# Antibody swaps at the surface of an acyl carrier protein

The starting design is an antibody Fv modelled against an acyl carrier protein from Bacteroides. All structures and binding outcomes here are computer predictions, not measurements.

Target: MDIKCEIISVIARTLNVEESVITMEMAAGDIEQWDSMGNVAILTTIENELNVDFPVEDLFELNTVGSIVNKVIELKNV

Starting design: VH: QITLKESGPTLVKPTQTLTLTCTFSGFSLSSSDVIISWIRQPPGKALEWLALILADDKTINNPSLKSRLTVTKDTSKNQVVLTMTNMDPVDTATYYCARYEDGIGFVYWGQGTLVTVSS VL: DIQMTQSPSSLSTSVGDRVTITCRASQGIYKFLAWYQQKPGKAPKLLIYEASKLQSGVASRFSGSGSGTDFTFTISSLQPEDVATYFCQQRSLLPFTFGQGTKLEIK

Computed backbone of the complex, before any changes:
Amino acid sequence: MDIKCEIISVIARTLNVEESVITMEMAAGDIEQWDSMGNVAILTTIENELNVDFPVEDLFELNTVGSIVNKVIELKNV
Amino acid sequence: QITLKESGPTLVKPTQTLTLTCTFSGFSLSSSDVIISWIRQPPGKALEWLALILADDKTINNPSLKSRLTVTKDTSKNQVVLTMTNMDPVDTATYYCARYEDGIGFVYWGQGTLVTVSS
Amino acid sequence: DIQMTQSPSSLSTSVGDRVTITCRASQGIYKFLAWYQQKPGKAPKLLIYEASKLQSGVASRFSGSGSGTDFTFTISSLQPEDVATYFCQQRSLLPFTFGQGTKLEIK
Repeated sequence: MDIKCEIISVIARTLNVEESVITMEMAAGDIEQWDSMGNVAILTTIENELNVDFPVEDLFELNTVGSIVNKVIELKNV
Repeated sequence: QITLKESGPTLVKPTQTLTLTCTFSGFSLSSSDVIISWIRQPPGKALEWLALILADDKTINNPSLKSRLTVTKDTSKNQVVLTMTNMDPVDTATYYCARYEDGIGFVYWGQGTLVTVSS
Repeated sequence: DIQMTQSPSSLSTSVGDRVTITCRASQGIYKFLAWYQQKPGKAPKLLIYEASKLQSGVASRFSGSGSGTDFTFTISSLQPEDVATYFCQQRSLLPFTFGQGTKLEIK
């Protein structure tokens, strides 16, 4: 499963929505339960399952599906 | 009954380090899903969120103050501690600890403690 | 950071009057908005969460509405004990941010 698919799976499971409703342009605030603590839960789940460590500032800035996907790709290619 | 109480110095000189303790009763910090925050309010001004500590001890600091803040938890004493370095007169404020209830907001607050920073 | 702007900054009105306070977010926050009451020398008290839900133990004269960026807090009939500062707080994105408050007084 590629990184995009894995991240969509984490977001869908954390927010309890179907994967098919998630788009790359979606952001925190677009879906019920994607509030500040929901975003923290998404990012920490990604850290654990994909074995990456987000810089602390990402908790304040990574808030779209696309930005999260791009950041994980960046962290995996270092 | 859930209560939170802030304790620590009320007067600090510029450049000194502030240490504040929040003591809890009516619940245990070892319980899952407890989220504790520090929030301050300068006299006559808006509240400012400083930091939080999660049940698993992960901490998140406001980026505007991040290098100055440390939050720790002592579950044996049912306490959370805020340390804030390099205090300045603009940091004069009432400091609150509060428990964040997921999906709701800050439901339980301490009474607050006024910290004055002056020479 | 999501800036929360309240209007008005202060309000003086009579017992029994309807009070309306507004809060605007600098970006969409869905319904992730709370309203607090703060009396002098006291900690804030949560009144409304998720834009419109009444917190347990809060009088029914308090209500909230809105979504997205524009939110309204209402006291249907002002009582003497409602003299306080009222402010909104967003929980959509960290850092948590608060409005500057509206000071409510009785004429």

Binder residues carry H: (heavy chain) or L: (light chain), and target residues have no prefix. Numbering is sequential along each chain.

H:I35, H:L52 and H:Y100 gather around the target's M37, while H:W49, H:I60, H:P63, L:L94 and L:P95 meet F60. L:Y30 and L:F32 rest on an acidic target loop, where L:R91 forms a salt bridge with D35. Like charges also meet there, with H:D102 near D35 and L:E50 near E32.

Each round alters the template, meaning the best design so far, and is judged against it.

## Round 1

Would you expect L:F96Y to destabilise the complex?

Prediction: No, stability likely stays about the same. Phenylalanine only grazes S36 and M37, whereas tyrosine packs against S36 and hydrogen-bonds to it. Losses elsewhere may cancel that gain, as H:K58 leaves T44 and L:L94 leaves M37. The template is unchanged.

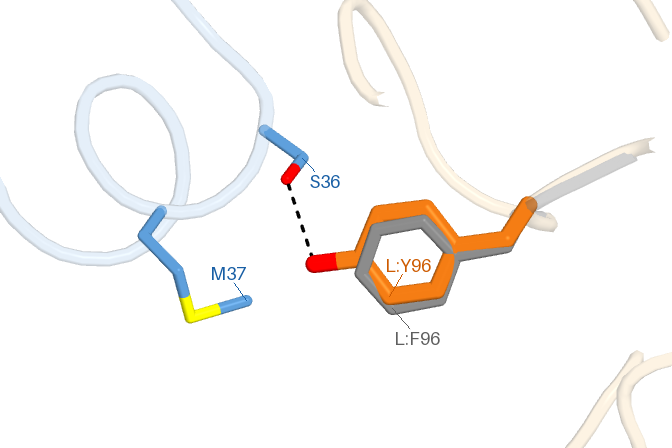
L:F96Y beside S36 and M37, with the old side chain gray, the new one orange and target residues blue. These views use one predicted model apiece and draw its polar contacts as dashes; the text follows the consensus of the predictions, so the two can differ.

## Round 2

What does H:Y100E + L:Y30G do to binding?

Prediction: Decline. H:E100 still reaches M37, but L:G30 gives up the tyrosine's packing on G29 and E32, and the L:R91 salt bridge with D35 disappears. Removing a ring or adding an acid near an acidic surface could each be costly. Neither swap is kept.

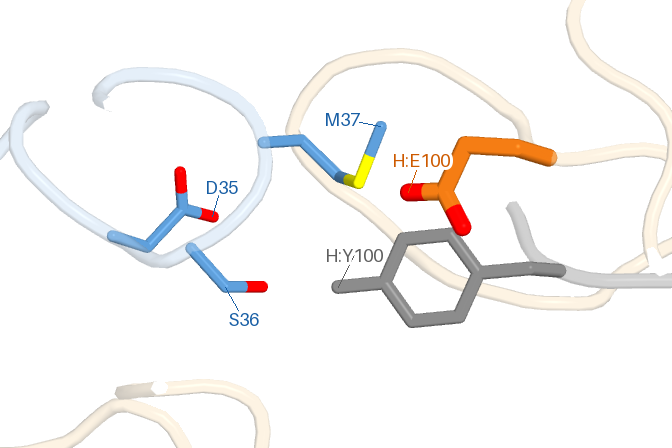
H:Y100E with the target's D35, S36 and M37.

## Round 3

How is binding affected by H:N61Y?

Prediction: It isn't, really. Asparagine and tyrosine both merely brush F60 from this CDR-H2 position, so the larger side chain seems to find nothing more to hold. The template stands.

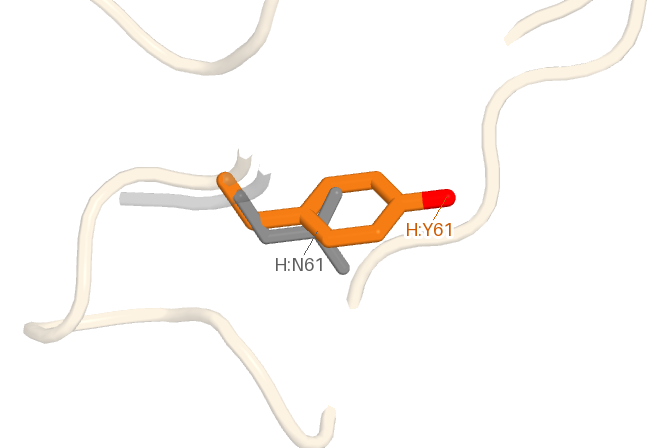
H:N61Y, with no target residue near enough to be drawn.

## Round 4

Should L:L94F make the complex less stable?

Prediction: No, the complex is likely stabilised. In CDR-L3, leucine touches S36, M37 and F60, and phenylalanine trades M37 for V40. Its broad ring plausibly fits the hydrophobic surface of V40 and F60 better. Elsewhere, H:L54 picks up M37 and L:Y30 gains a backbone hydrogen bond with G29. This becomes the template.

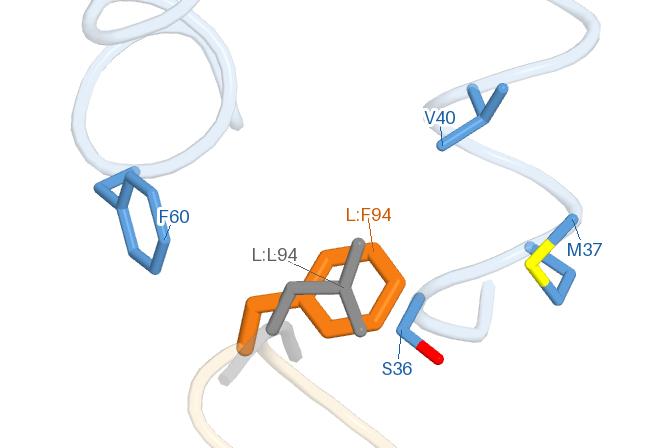
L:L94F among the target's S36, M37, V40 and F60.

## Round 5

Which verdict describes the binding effect of H:D102S + L:F94L + L:F96W?

Prediction: Decline. H:S102 removes a negative charge near D35, and L:W96 adds a hydrogen bond to S36 and packing on M37. Both look helpful, but L:L94 cannot hold V40 as the ring does. That reversal may outweigh them, though nothing isolates it here. All three are dropped.

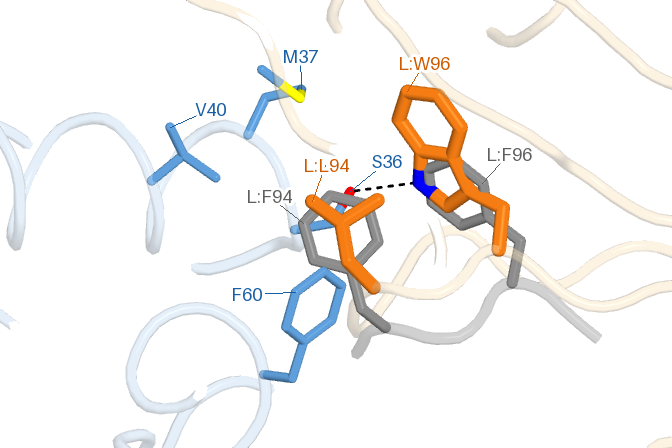
L:F94L + L:F96W with the target's S36, M37, V40 and F60.

## Round 6

How does binding respond to H:L54Y + H:Y100H + L:F94L?

Prediction: Very negatively. Tyrosine at H:54 lies on V40 and T44 instead of M37, and the smaller, more polar H:H100 scarcely reaches M37. L:L94 again loses V40. Thinner cover of the methionine may compound that loss, although H:L52 and L:F96 move onto it. The template stays.

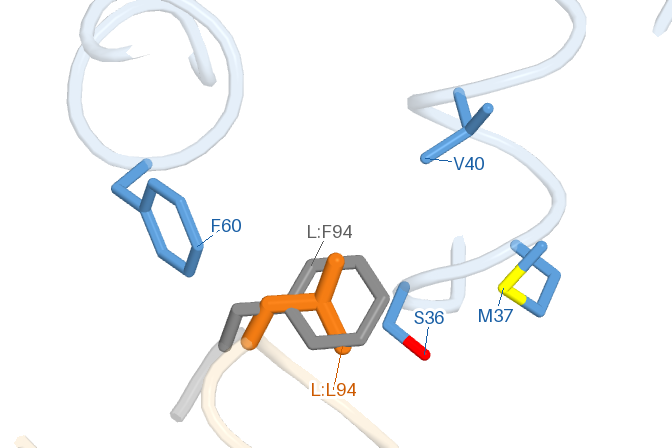
L:F94L beside the target's S36, M37, V40 and F60.

## Round 7

Would you expect L:G28L + L:S92G + L:F94L to destabilise the complex?

Prediction: Yes, it is likely destabilised. L:L28 finds no lasting partner, and L:G92 keeps the backbone hydrogen bond with S36, which needs no side chain. Position L:94 once more loses V40. Rounds 5 to 7 share that reversal, making it the leading suspect. Nothing carries forward.

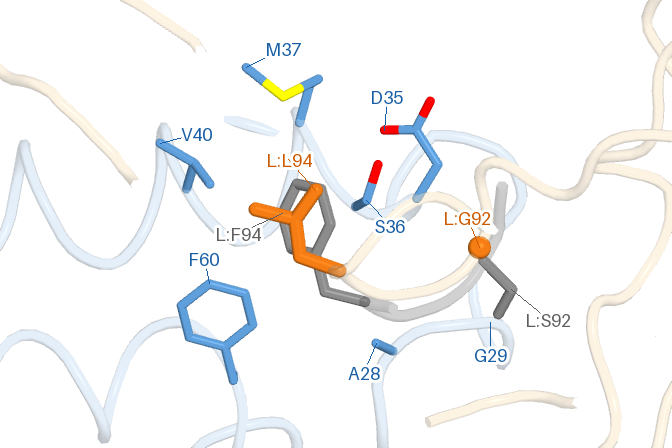
L:S92G + L:F94L with target residues including D35, S36, V40 and F60.

## Round 8

What follows for binding from L:F32R + L:S92L?

Prediction: Improvement. In CDR-L1, a ring lying across the acidic loop gives way to an arginine that forms salt bridges with E32 and D35 and hydrogen-bonds to the E32 backbone. L:L92 keeps the backbone bond with S36 and adds packing on D35. Matching charge is an appealing explanation, but either swap could contribute. Both enter the template.

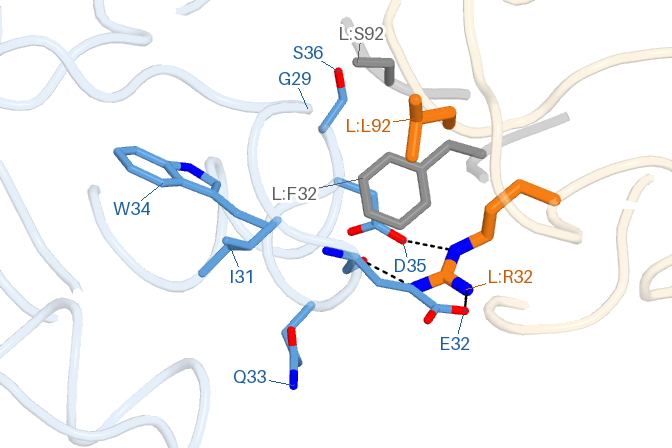
L:F32R + L:S92L with target residues including G29, E32, D35 and S36.

## Round 9

How is binding affected by L:L93G?

Prediction: Negatively. This CDR-L3 leucine rests on A28 and G29, while glycine only skims S36. Lost packing, and perhaps a floppier loop, would account for the decline. The template keeps its leucine.

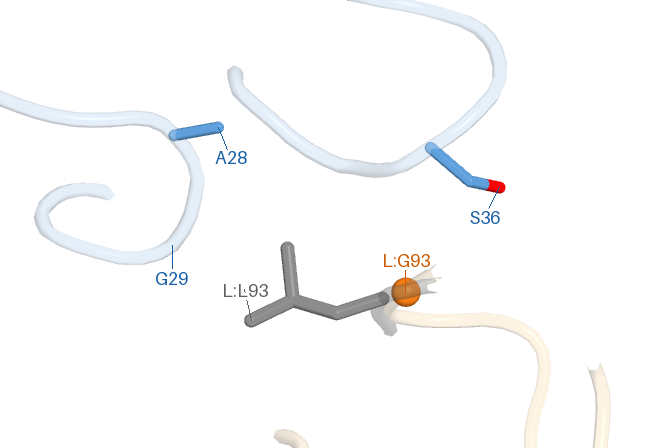
L:L93G near the target's A28, G29 and S36.

## Round 10

Is H:D56N + H:T59W + L:F96W likely to destabilise the complex?

Prediction: No, it is likely stabilised. In CDR-H2, H:W59 settles against V56, which threonine hardly reaches, and H:N56 sheds a negative charge near E47. Neighbouring H:K58 gains a salt bridge with D53. L:W96 replaces a disengaged phenylalanine, hydrogen-bonding to S36 and packing on S36 and M37. Tryptophan's mix of broad surface and hydrogen-bond donor may suit that spot, but the credit cannot be divided. All three join the template.

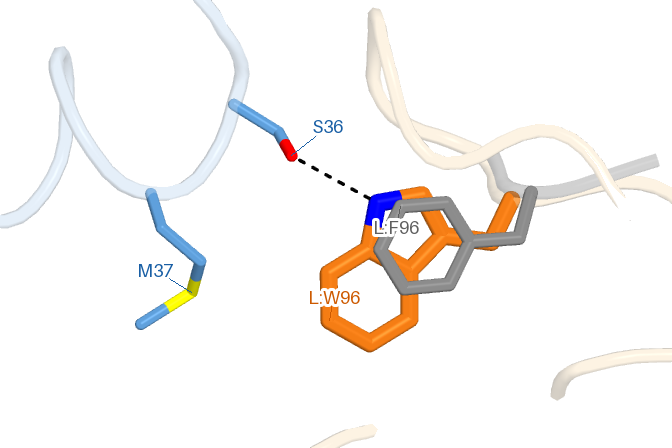
L:F96W beside the target's S36 and M37.

## Round 11

What verdict sums up binding after H:K58V + L:L93M?

Prediction: Decline, and a steep one. H:K58 forms salt bridges with E47 and D53, hydrogen-bonds to the F54 backbone and lies along V56 and L59. Short, uncharged valine retains only a faint touch on L59. L:M93 keeps A28 and adds G29 and D35, so losing the lysine is the likelier cause. The template holds.

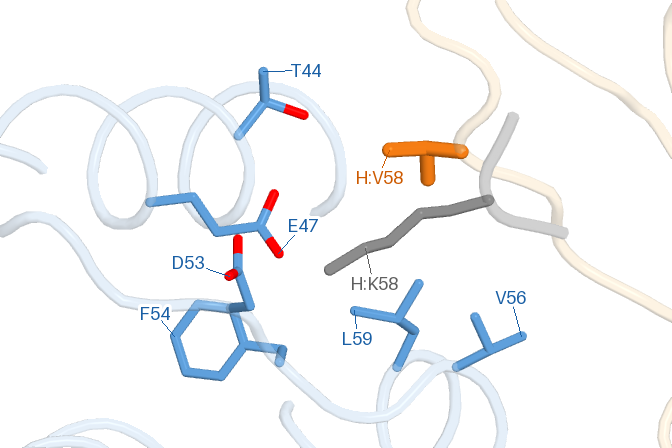
H:K58V with target residues including E47, D53, F54, V56 and L59.

## Round 12

How does L:L93I affect binding?

Prediction: Hardly at all. Isoleucine sits on A28 as leucine does, suggesting that a similar hydrophobic side chain serves equally well. L:Y30 simply shifts its hydrogen bond from the backbone of G29 to that of D30. The swap is not adopted.

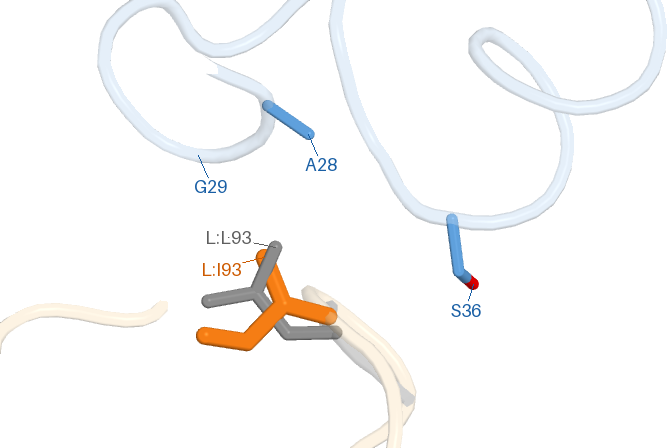
L:L93I near the target's A28, G29 and S36.

## Round 13

Would H:W59T + L:F94L destabilise the complex?

Prediction: Yes, it probably would. Both swaps restore smaller starting residues. H:T59 only brushes V56, and L:L94 loses V40 despite gaining a backbone hydrogen bond to S36. Reduced hydrophobic packing at either site could be responsible. Both aromatics stay in the template.

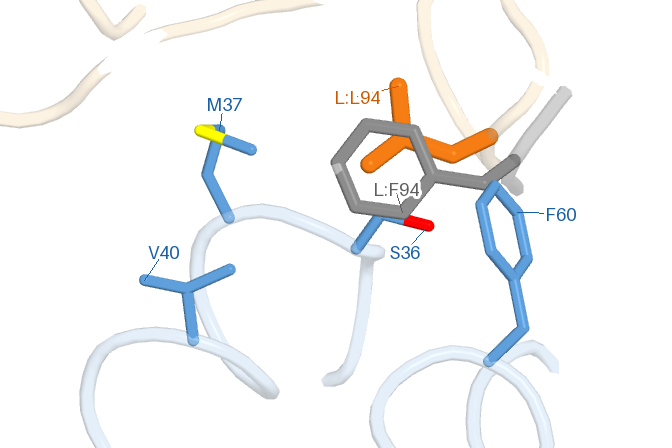
L:F94L among the target's S36, M37, V40 and F60.

## Round 14

What is the binding consequence of H:S32P + H:K58L + L:W96F?

Prediction: Decline. Position H:32 has no lasting target contact either way, so contacts cannot reveal the proline's effect. H:L58 keeps L59 but forfeits the salt bridges and the F54 hydrogen bond, while L:F96 loses the bond to S36. These missing polar interactions plausibly explain the drop. The template is retained.

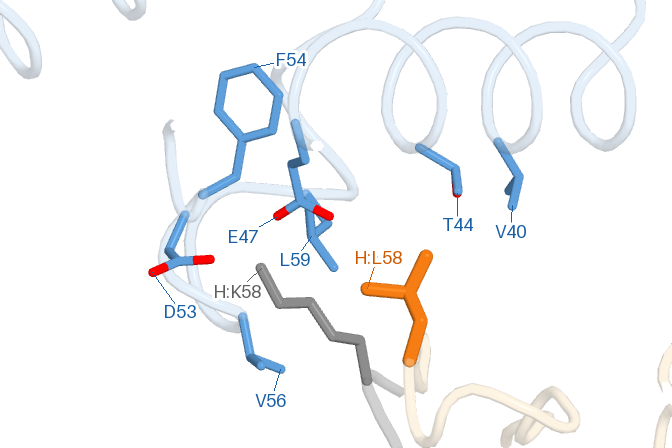
H:K58L with target residues including E47, D53, F54 and L59.

## Round 15

How is binding affected by L:Y30P + L:R91G?

Prediction: Negatively. L:P30 still touches E32 but loses I31 and the hydrogen bond to G29. L:G91 gives up the D35 salt bridge and the bond to S36, and L:W96 also lets go of S36. Either swap could loosen the hold on this stretch of the target, and neither is kept.

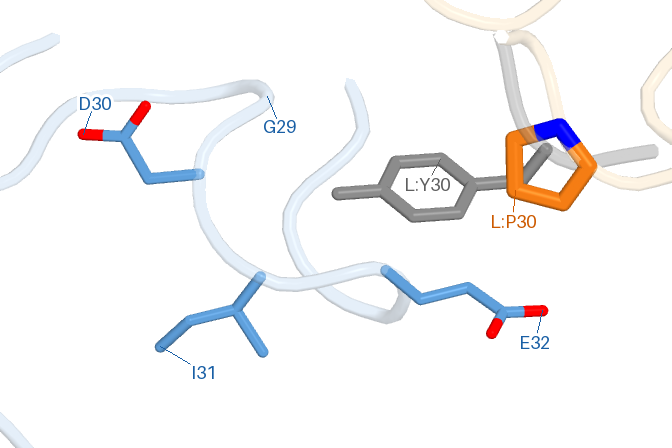
L:Y30P beside the target's G29, D30, I31 and E32.

## The resulting design

The best design is the template from round 10, which carries H:D56N + H:T59W + L:F32R + L:S92L + L:L94F + L:F96W. It is predicted to bind far better than the start, and its interface is modelled with confidence.

Final design: VH: QITLKESGPTLVKPTQTLTLTCTFSGFSLSSSDVIISWIRQPPGKALEWLALILANDKWINNPSLKSRLTVTKDTSKNQVVLTMTNMDPVDTATYYCARYEDGIGFVYWGQGTLVTVSS VL: DIQMTQSPSSLSTSVGDRVTITCRASQGIYKRLAWYQQKPGKAPKLLIYEASKLQSGVASRFSGSGSGTDFTFTISSLQPEDVATYFCQQRLLFPWTFGQGTKLEIK

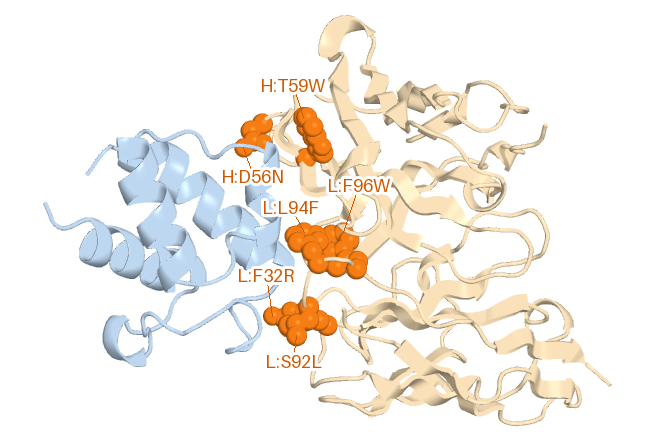
The whole final complex, with the target pale blue, the binder pale orange and side chains that differ from the start as orange spheres.

## What this target wants

The predictions favour positive side chains facing the target's acids: L:R32 and L:R91 at the loop bearing E32 and D35, and H:K58 between E47 and D53.

They also favour aromatics on the target's helices, with L:F94 on V40 and F60, L:W96 on S36 and M37, H:Y100 on M37 and H:W59 on V56. L:F94 has the clearest support, since it helps on its own, while the others are only changed in combination. Along the loop, the preferred arrangement has tyrosine at L:30, leucine at L:92, and leucine or isoleucine at L:93.

The predictions argue against returning L:94 to leucine or trimming L:93 to glycine. Less directly, they discourage valine or leucine at H:58, glycine or proline at L:30, glycine at L:91, and glutamate or histidine at H:100.